Biochemist: The target is a bacterial DUF1993 domain-containing protein: MRYTTSSIAYAAIDQMFKGLTLSLDKAAAHAKASGVDETVYTSWRLAPDMFTMARQVQIACDIAVRGLTRLSGAEPPSFPDTEKTFAELKERIAMAQAHVKSLDVAKIDADPDADITVPMRDTTMTFKRHQFLAHFILPNVYFHVTAAYLNLRNAGVPLGKGDFLARS

The starting antibody Fv is: VH: EVQLLESGGGLVQPGGSLRLSCAASGFTISSNAMYWVRQAPGKGLEWVSSIYGLKGKTYYADSVKGRFTISRDNSKNTLYLQMNSLRAEDTAVYYCARLVKDEYGTYFAYWGQGTLVTVSS VL: DIQMTQSPSSLSASVGDRVTITCRASQSVFDRLNWYQQKPGKAPKLLIYAANNLQSGVPSRFSGSGSGTDFTLTISSLQPEDFATYYCQQVDSAPYTFGQGTKLEIK

This is the structural model for those sequences.
Amino acid sequence: MRYTTSSIAYAAIDQMFKGLTLSLDKAAAHAKASGVDETVYTSWRLAPDMFTMARQVQIACDIAVRGLTRLSGAEPPSFPDTEKTFAELKERIAMAQAHVKSLDVAKIDADPDADITVPMRDTTMTFKRHQFLAHFILPNVYFHVTAAYLNLRNAGVPLGKGDFLARS
Amino acid sequence: EVQLLESGGGLVQPGGSLRLSCAASGFTISSNAMYWVRQAPGKGLEWVSSIYGLKGKTYYADSVKGRFTISRDNSKNTLYLQMNSLRAEDTAVYYCARLVKDEYGTYFAYWGQGTLVTVSS
Amino acid sequence: DIQMTQSPSSLSASVGDRVTITCRASQSVFDRLNWYQQKPGKAPKLLIYAANNLQSGVPSRFSGSGSGTDFTLTISSLQPEDFATYYCQQVDSAPYTFGQGTKLEIK
């Protein structure tokens, strides 16, 4: 494997989204076995002012899609937050993966040391293109996938690090 | 520049059908979440239907589910709403709108001018 | 679905008045609330997004505040062009729902 922006991004995002999908599968099985409505889990939050489990999944997908689409120079899609069930969240992950895979890899990998300017709330931030991946996209994907995992684990789903890392 | 232009509104009897169109320019509809929002005379805004994603996943309000069909023609950059089994309560101005979702928020910054549908015997 | 309730349904005010319109969500939407202005025969126009962020080109007399379930739109000194209907909209969870509207009329 060559260490390019796209090769690192796709490998990391594929692992995280596979692990997330496996965790959602275990959560669905746990909800069914316990006779608990799925929305108890998908609306779970670790604190009243923290995002729900479903929102953590949605944000992880959005960061991967928007970030890689910006590196490709294309216009990112706007996906509404419609998901309330585990099956719907898995569909959201699949849509994000399909969009990312549709991007022009050559454009993502072009000029890894060139600047990319990303709008923030009241300012802009400038990254080297490979640093935009390493210091913004991937840390945020990891954060929100971990938060979704922790929501499910805290709600009682029997998850372990092997599920998070997609080691199976 | 982004523009959305609705057409196809008119007078129709209860139980009839009508097809609305929304021609888009300045952006690609297949890369965006697109919406139909309606407003009955003297009433507020009500979401009707949306379509998004590479495969065009569709969503409907309960009040129109089974009667209305949202679709898009990516080659013409045009959004459609097929309305069947129309009822008097479907009388409204129908807007097409484009969702914007960025780092700052989610909002509808782009709207068409609307097209009036009147369902009356 | 998250229900949005605006108050008042209508009000009359004079040019120069300070006007306050409220919006209550049936559950927390955090800061994911927008305000729109609509004049007769026109499409809605975005004023405020993410509870308190002014859209480009919107006059500074408009401001938004609140979080969670309770939100406020304030017009600090009413102008003739501000007589319109105002809508809140939550964008926390689809379907993204609107309040019923507040009609602001000239006194």
């Amino acid at each position: 494997m060559r260490y390019t922006t796209s090769s690192i991004a796709y490998a990391a995002i594929d692992q995280m989204f596979k692990g997330l999908t496996l965790s959602l599968d275990k959560a669905a099985a746990h909800a069914k076995a316990s006779g608990v409505d799925e929305t108890v889990y998908t609306s779970w939050r670790l604190a009243p002012d923290m995002f729900t489990m479903a929102r953590q999944v949605q944000i992880a997908c959005d960061i991967a899609v928007r970030g890689l689409t910006r590196l490709s120079g294309a216009e990112p899609p706007s996906f509404p937050d419609t998901e309330k069930t585990f099956a719907e969240l898995k569909e959201r992950i699949a849509m994000a993966q399909a969009h990312v895979k549709s991007l022009d890899v050559a454009k993502i990998d072009a000029d890894p040391d060139a600047d990319i300017t990303v709008p923030m709330r009241d300012t802009t931030m400038t990254f080297k293109r490979h640093q935009f991946l390493a210091h913004f996209i991937l840390p945020n994907v990891y954060f929100h996938v971990t938060a979704a995992y922790l929501n499910l684990r805290n709600a009682g789903v029997p998850l372990g690090k092997g599920d998070f890392l997609a080691r199976s | 520049e982004v523009q959305l232009l609705e057409s196809g509104g008119g007078l129709v009897q209860p139980g009839g059908s009508l097809r609305l169109s929304c021609a888009a320019s300045g952006f690609t509809i297949s890369s965006n979440a697109m919406y139909w929002v309606r407003q009955a005379p003297g009433k507020g805004l009500e979401w009707v239907s949306s379509i998004y994603g590479l495969k065009g996943k569709t969503y409907y309000a309960d009040s129109v589910k089974g009667r209305f069909t949202i679709s898009r023609d990516n080659s013409k950059n045009t959004l459609y709403l097929q309305m069947n089994s129309l009822r008097a309560e479907d009388t409204a101005v129908y807007y097409c709108a484009r969702l914007v979702k960025d780092e700052y928020g989610t909002y509808f910054a782009y709207w068409g001018q609307g097209t009036l549908v009147t369902v009356s015997s | 679905d998250i229900q949005m309730t605006q108050s008042p349904s209508s009000l009359s005010a004079s040019v120069g008045d300070r006007v306050t319109i409220t919006c209550r969500a049936s559950q927390s939407v955090f800061d994911r609330l927008n305000w729109y202005q609509q004049k007769p025969g026109k499409a809605p126009k975005l004023l405020i997004y993410a509870a308190n962020n002014l859209q480009s080109g919107v006059p500074s007399r408009f401001s938004g505040s609140g979080s969670g379930t309770d939100f406020t739109l304030t017009i600090s000194s009413l102008q003739p062009e501000d007589f319109a209907t105002y809508y809140c909209q939550q964008v926390d969870s689809a379907p993204y729902t609107f309040g019923q509207g507040t009609k602001l009329e000239i006194k």

Structural biologist: All structures and binding changes here are a model's predictions for each variant, not measurements.

Biochemist: Numbering sequentially along each chain, we begin with heavy-chain Gly53Ser and light-chain Pro95Leu. The glycine grazes target Phe79, and the proline has no steady contact. Would the pair help or hurt the interaction?

Structural biologist: Hurt, badly, the prediction says. The antibody has no reliable placement, so there are no new contacts to explain the loss, and either replacement could be responsible.

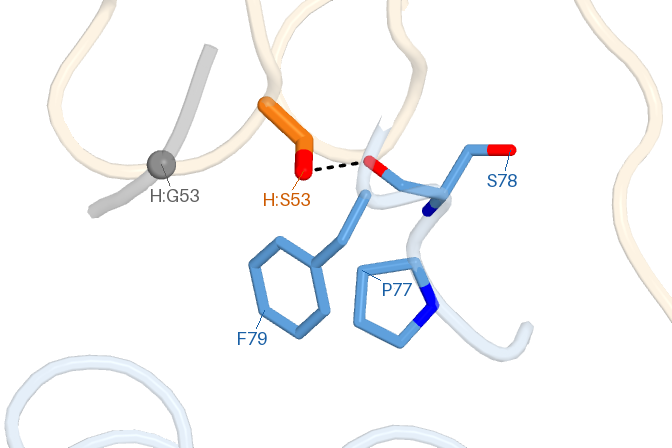
Heavy-chain Gly53Ser is shown by target Pro77, Ser78 and Phe79, with the old side chain gray, the new one orange and target residues blue. The close-ups each come from a single predicted structure, whose polar contacts are dashed; the text counts only contacts that most of the models share.

Biochemist: Take heavy-chain Leu54Thr with light-chain Asn53Tyr. The leucine rests against target Ala98 and His99, and the asparagine hydrogen-bonds to target Arg121. Do you estimate that this strengthens, weakens or preserves binding?

Structural biologist: Roughly preserves it, by this estimate, so the starting design remains our reference. The threonine makes no lasting contact, the new tyrosine lies against Arg121, and heavy-chain Tyr104 loses its bond to that arginine's backbone. The lost contacts may be dispensable, or the new packing may offset them.

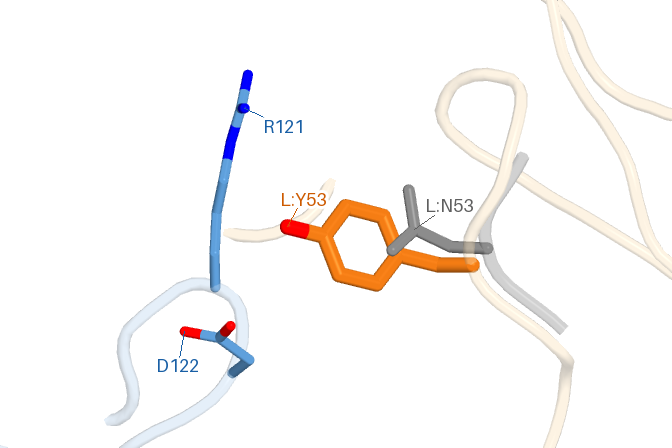
Light-chain Asn53Tyr is shown with target Arg121 and Asp122.

Biochemist: Now heavy-chain Gly53Ile and Tyr104Trp. The glycine sits by target Phe79, while the tyrosine covers target Pro119, Met120 and Arg121, hydrogen-bonding to the backbone of the latter two. Is binding up, down or flat?

Structural biologist: Predicted to go far down. No convincing complex forms, and I can't separate the two effects.

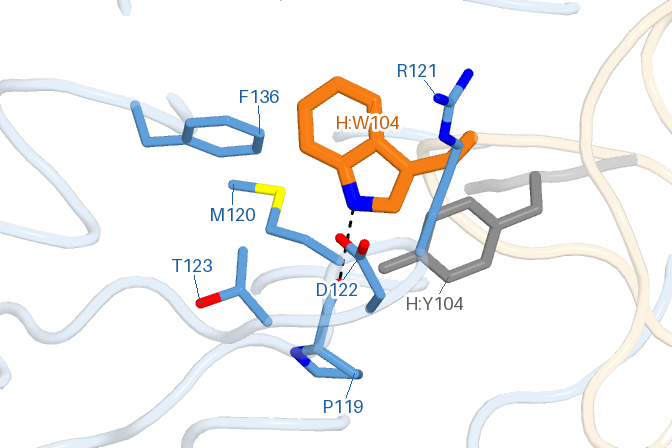
Heavy-chain Tyr104Trp appears beside target Pro119, Met120 and Arg121.

Biochemist: Would heavy-chain Tyr52Val and Glu103Met help or hurt? The tyrosine contacts target Phe79, Pro80 and Met95 and hydrogen-bonds to Thr82. The glutamate leans on target Arg66.

Structural biologist: Hurt severely, in the model, with no dependable pose. Valine may be too short to cover the surface under the ring, though the methionine could also contribute.

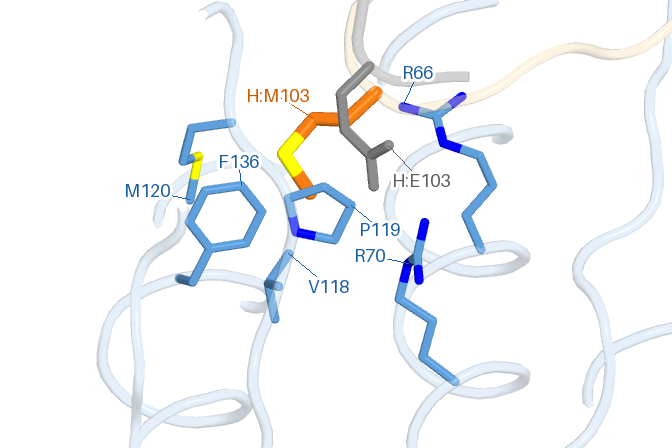
Heavy-chain Glu103Met is drawn with target Arg66, Arg70 and Met120.

Biochemist: This round combines heavy-chain Tyr52Leu and Lys101Gly with light-chain Asn52Glu. The tyrosine sits on the target's Pro80 loop. The lysine forms salt bridges with target Asp62 and Asp81 and hydrogen bonds with Ser78 and Phe79, while the asparagine brushes target Arg121. Your best estimate?

Structural biologist: Binding weakens greatly, by this estimate, and the pose is uncertain. Removing a lysine that pairs with two carboxylates looks costly, but its effect isn't isolated.

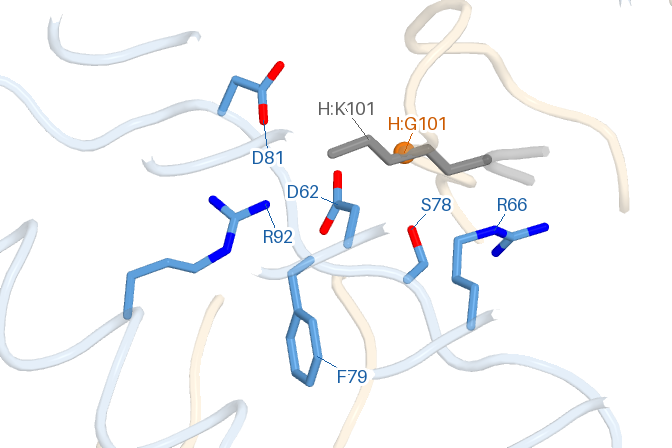
Heavy-chain Lys101Gly is shown among target Asp62, Ser78, Phe79 and Asp81.

Biochemist: And heavy-chain Tyr52Gln alone, replacing the ring against target Phe79, Pro80 and Met95: up, down or flat?

Structural biologist: Down, as computed, without a trustworthy pose. Glutamine can still hydrogen-bond, so I infer that the ring's fit to this nonpolar patch matters.

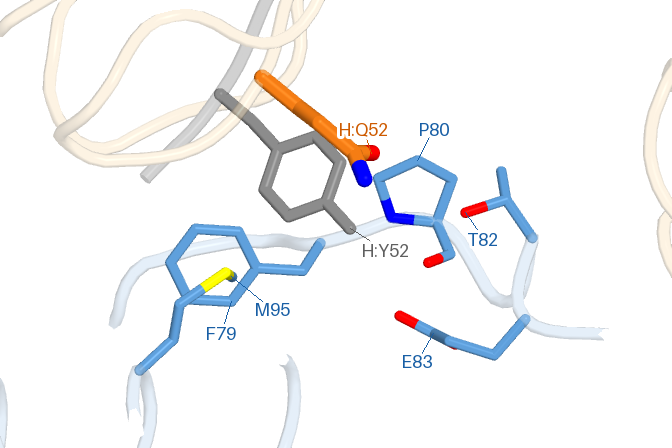
Heavy-chain Tyr52Gln appears with target Phe79, Pro80, Thr82 and Met95.

Biochemist: Next are heavy-chain Tyr52Ser and Asp102Glu with light-chain Phe30Arg. The tyrosine covers that same patch, the aspartate just reaches target Arg66, and the phenylalanine lies on target Arg45 and Phe51. Help or hurt?

Structural biologist: Hurt, by a wide predicted margin, and the antibody can't be placed with confidence. Losing the tyrosine ring and bringing a positive charge toward Arg45 are both plausible causes.

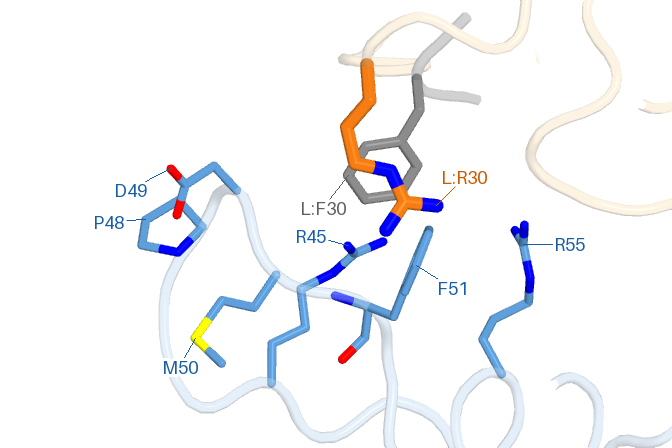
Light-chain Phe30Arg is drawn near target Arg45, Phe51 and Arg55.

Biochemist: Heavy-chain Arg98Gln replaces an arginine that forms a salt bridge with target Glu75. Does that strengthen, weaken or preserve binding?

Structural biologist: Preserves it, more or less, by this estimate, and the reference is unchanged. The glutamine finds no stable partner, and heavy-chain Tyr52 loses its hydrogen bond to target Thr82. Neither that bond nor the bridge seems essential.

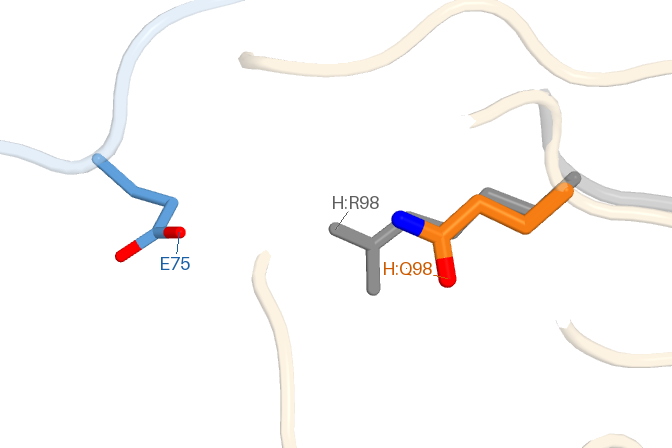
Heavy-chain Arg98Gln is shown with target Glu75.

Biochemist: Light-chain Phe30Asp replaces the CDR-L1 ring lying on target Arg45 and Phe51. Up, down or flat?

Structural biologist: Up, in the prediction, and this becomes the reference. The aspartate forms a salt bridge with Arg45. With target Arg55 also nearby, this surface probably suits a negative charge better than a nonpolar ring.

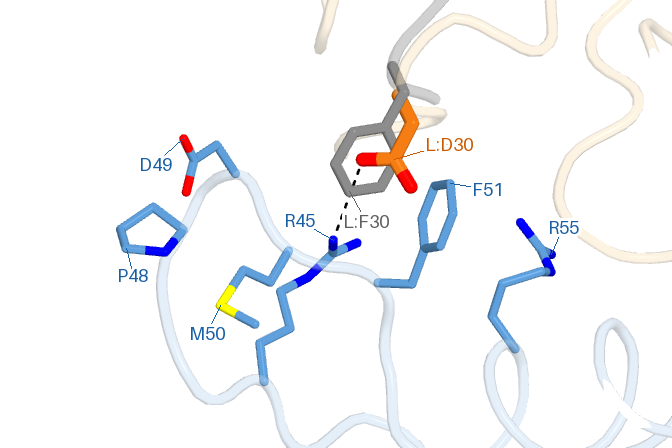
Light-chain Phe30Asp appears near target Arg45, Phe51 and Arg55.

Biochemist: On that background, would heavy-chain Leu99Met and Tyr104Trp help or hurt? Both lie in CDR-H3. The leucine touches target Pro80 and bonds through its backbone to Ser78, and the tyrosine lies along target Pro119 to Arg121.

Structural biologist: Help, the model says, and both carry forward. The flexible methionine spreads over target Ser78, Phe79 and Pro80. The tryptophan keeps the ring packing and hydrogen-bonds to the backbone of target Met120 and Arg121, although light-chain Asn53 eases off Arg121. Either could supply the gain. Since tryptophan is tolerated here, heavy-chain Gly53Ile is the likelier cause of their earlier joint loss.

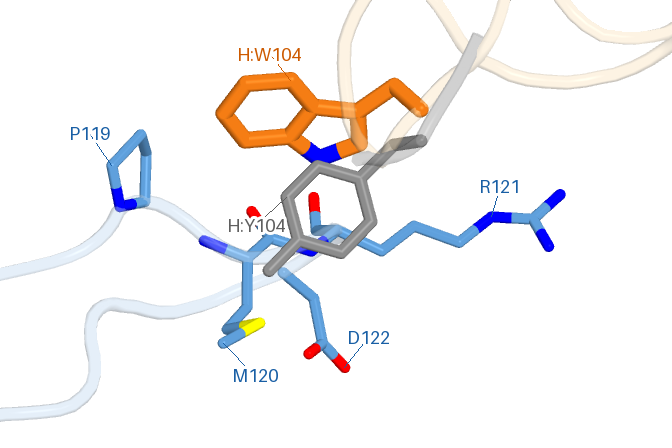
Heavy-chain Tyr104Trp is drawn along target Pro119 to Asp122.

Biochemist: Consider heavy-chain Ser31Asn, Asn32His and Trp104Tyr. The serine shares a backbone hydrogen bond with target Ser78, the asparagine skims target Glu75 and Ser78, and the tryptophan has the contacts you just described. Your estimate?

Structural biologist: Binding weakens, by this estimate. The new asparagine keeps the backbone bond, and the histidine touches and hydrogen-bonds to Glu75. The tyrosine retains the packing but lacks the tryptophan's hydrogen bonds. That may matter, though the CDR-H1 replacements could carry their own cost.

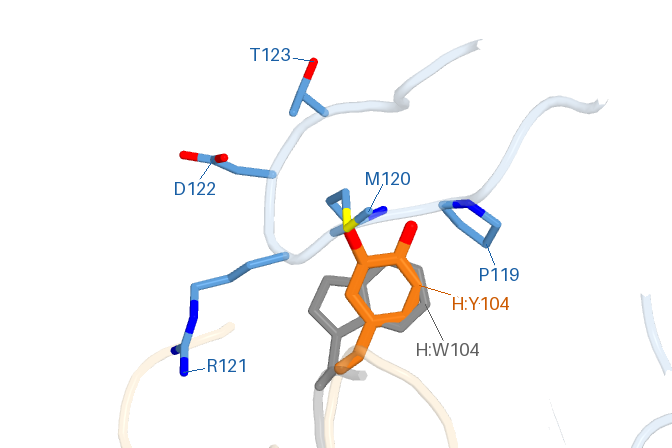
Heavy-chain Trp104Tyr is shown along target Pro119 to Thr123.

Biochemist: What about heavy-chain Gly53Lys alone, where the glycine lightly touches target Phe79 and Met95? Up, down or flat?

Structural biologist: Sharply down, as modelled, with no credible pose. This spot in CDR-H2 may have little room for a side chain, or may need a backbone shape that glycine adopts most easily.

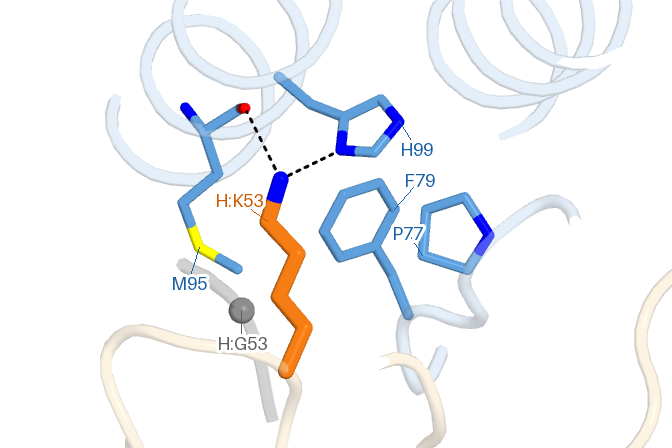
Heavy-chain Gly53Lys appears among target Pro77, Phe79, Met95 and His99.

Biochemist: This round has heavy-chain Leu54Tyr and Trp104Asp with light-chain Asn53Arg. The leucine meets target Ala98 and His99, the tryptophan covers target Pro119 to Arg121, and the asparagine hardly reaches Arg121. Help or hurt?

Structural biologist: Hurt a great deal, by prediction. In a shifted pose, the tyrosine contacts target Ser78, Phe79 and Met95. The aspartate forms a salt bridge with Arg121 but leaves Pro119 and Met120, and the new arginine puts like charge beside Arg121. Lost aromatic packing and repulsion may outweigh the bridge.

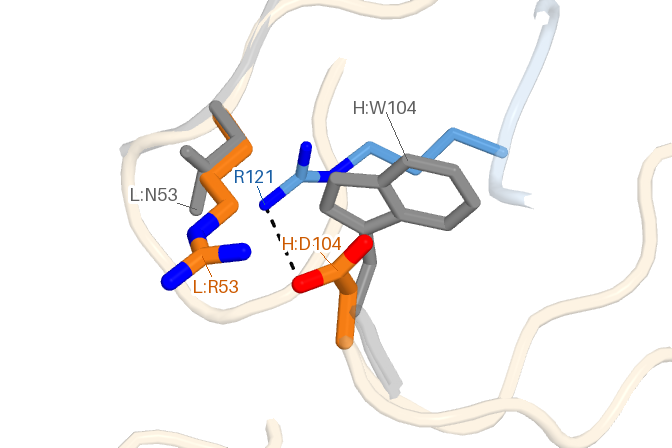
Heavy-chain Trp104Asp and light-chain Asn53Arg are shown with target Arg121, the old binder laid onto the new pose.

Biochemist: Do heavy-chain Gly53Ser and Glu103Tyr strengthen, weaken or preserve binding? The glycine borders target Phe79 and Met95, and in this reference the glutamate forms salt bridges with target Arg66 and Arg70.

Structural biologist: They weaken it, by this estimate. The serine bonds to the backbone of target Ser78, and the tyrosine settles against target Ile63, Arg66, Val118 and Phe136. But the salt bridges go, and heavy-chain Tyr52 comes off target Phe79 and Met95. Either loss might explain the result.

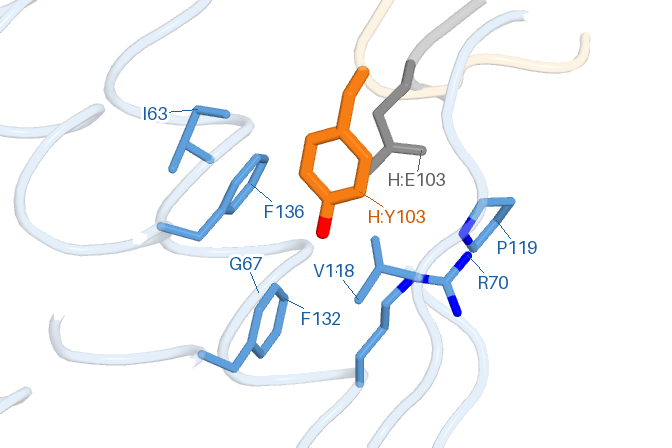
Heavy-chain Glu103Tyr is drawn with target Ile63, Arg70, Val118 and Phe136.

Biochemist: Now heavy-chain Tyr52Trp and light-chain Tyr96Phe. The first tyrosine rests on target Phe79, Pro80 and Met95. The second touches Pro80 and hydrogen-bonds to the backbone of target Asp81. Up, down or flat?

Structural biologist: Far down, in the model. Both new rings still meet Pro80, but the tryptophan misses Phe79 and the phenylalanine has no hydroxyl for Asp81. Light-chain Ala94 also loses its backbone bond to Asp81, and heavy-chain Tyr59 its packing on target Thr82. This target loop seems to demand a precise fit, though I can't apportion the blame.

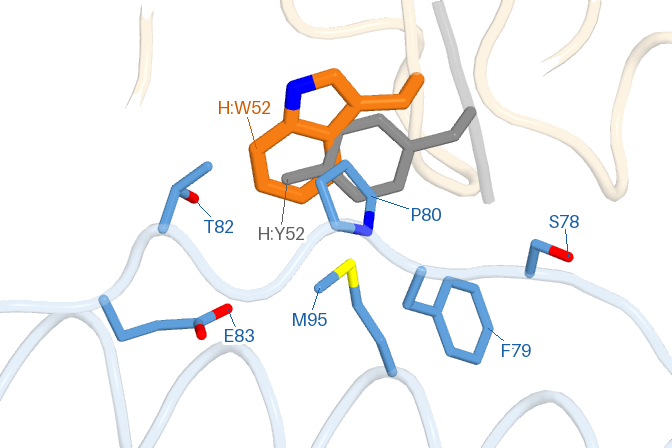
Heavy-chain Tyr52Trp appears beside target Phe79, Pro80 and Met95.

Biochemist: Would heavy-chain Tyr59His and Trp104Phe with light-chain Asp92Tyr help or hurt? The tyrosine touches and hydrogen-bonds to target Thr82, the tryptophan packs and bonds along target Pro119 to Arg121, and the aspartate forms a salt bridge with target Arg55.

Structural biologist: Help, as predicted, and all three enter the reference. The histidine and phenylalanine keep the packing without the hydrogen bonds, so those bonds appear optional. The new CDR-L3 tyrosine hydrogen-bonds to target Arg45, lies against Arg55 and bonds to it through its backbone. Light-chain Arg32 stops pressing on Arg55, perhaps easing repulsion. No single replacement can take the credit.

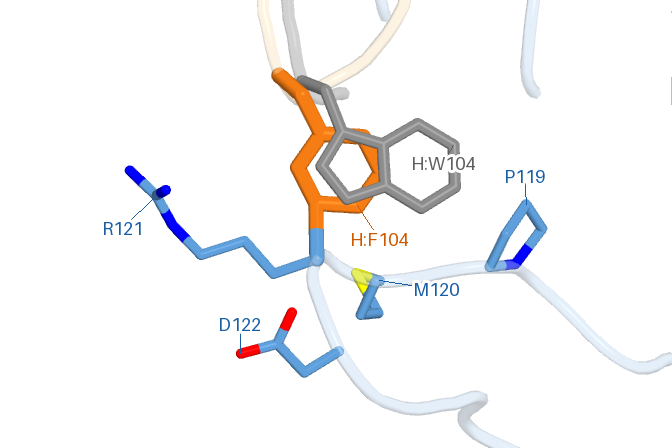
Heavy-chain Trp104Phe is shown along target Pro119 to Asp122.

Biochemist: Which design is best overall?

Structural biologist: This one, predicted to bind far better than the start. It carries heavy-chain Tyr59His, Leu99Met and Tyr104Phe, with light-chain Phe30Asp and Asp92Tyr: VH: EVQLLESGGGLVQPGGSLRLSCAASGFTISSNAMYWVRQAPGKGLEWVSSIYGLKGKTHYADSVKGRFTISRDNSKNTLYLQMNSLRAEDTAVYYCARMVKDEFGTYFAYWGQGTLVTVSS VL: DIQMTQSPSSLSASVGDRVTITCRASQSVDDRLNWYQQKPGKAPKLLIYAANNLQSGVPSRFSGSGSGTDFTLTISSLQPEDFATYYCQQVYSAPYTFGQGTKLEIK

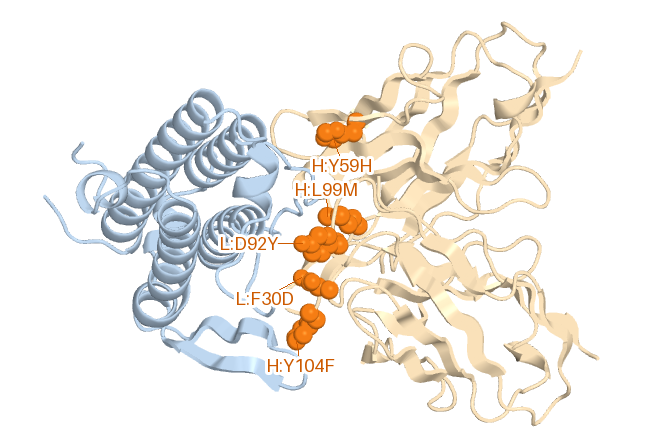
The final complex shows the target in pale blue, the binder in pale orange and side chains that differ from the start as orange spheres.

Biochemist: So what does this target want from a binder?

Structural biologist: The predictions favor a close fit around the target loop from Ser78 to Thr82. That means tyrosine at heavy-chain 52 and glycine at 53, each supported by a single replacement. Grouped changes also suggest methionine at heavy-chain 99, lysine at 101 for target Asp62 and Asp81, and light-chain Tyr96 with its hydroxyl.

Around that core, they favor aspartate at light-chain 30 for target Arg45, the only gain traced to one replacement. Less directly, they support glutamate at heavy-chain 103 for target Arg66 and Arg70, an aromatic ring at heavy-chain 104 over target Pro119 to Arg121, and tyrosine at light-chain 92 against target Arg55. Heavy-chain 54 and 98 look more forgiving.

They argue against adding a side chain at heavy-chain 53, replacing heavy-chain Tyr52 and, more tentatively, placing positive charges beside the target's arginines. A new contact seems to be worth little if the grip on the central loop loosens with it.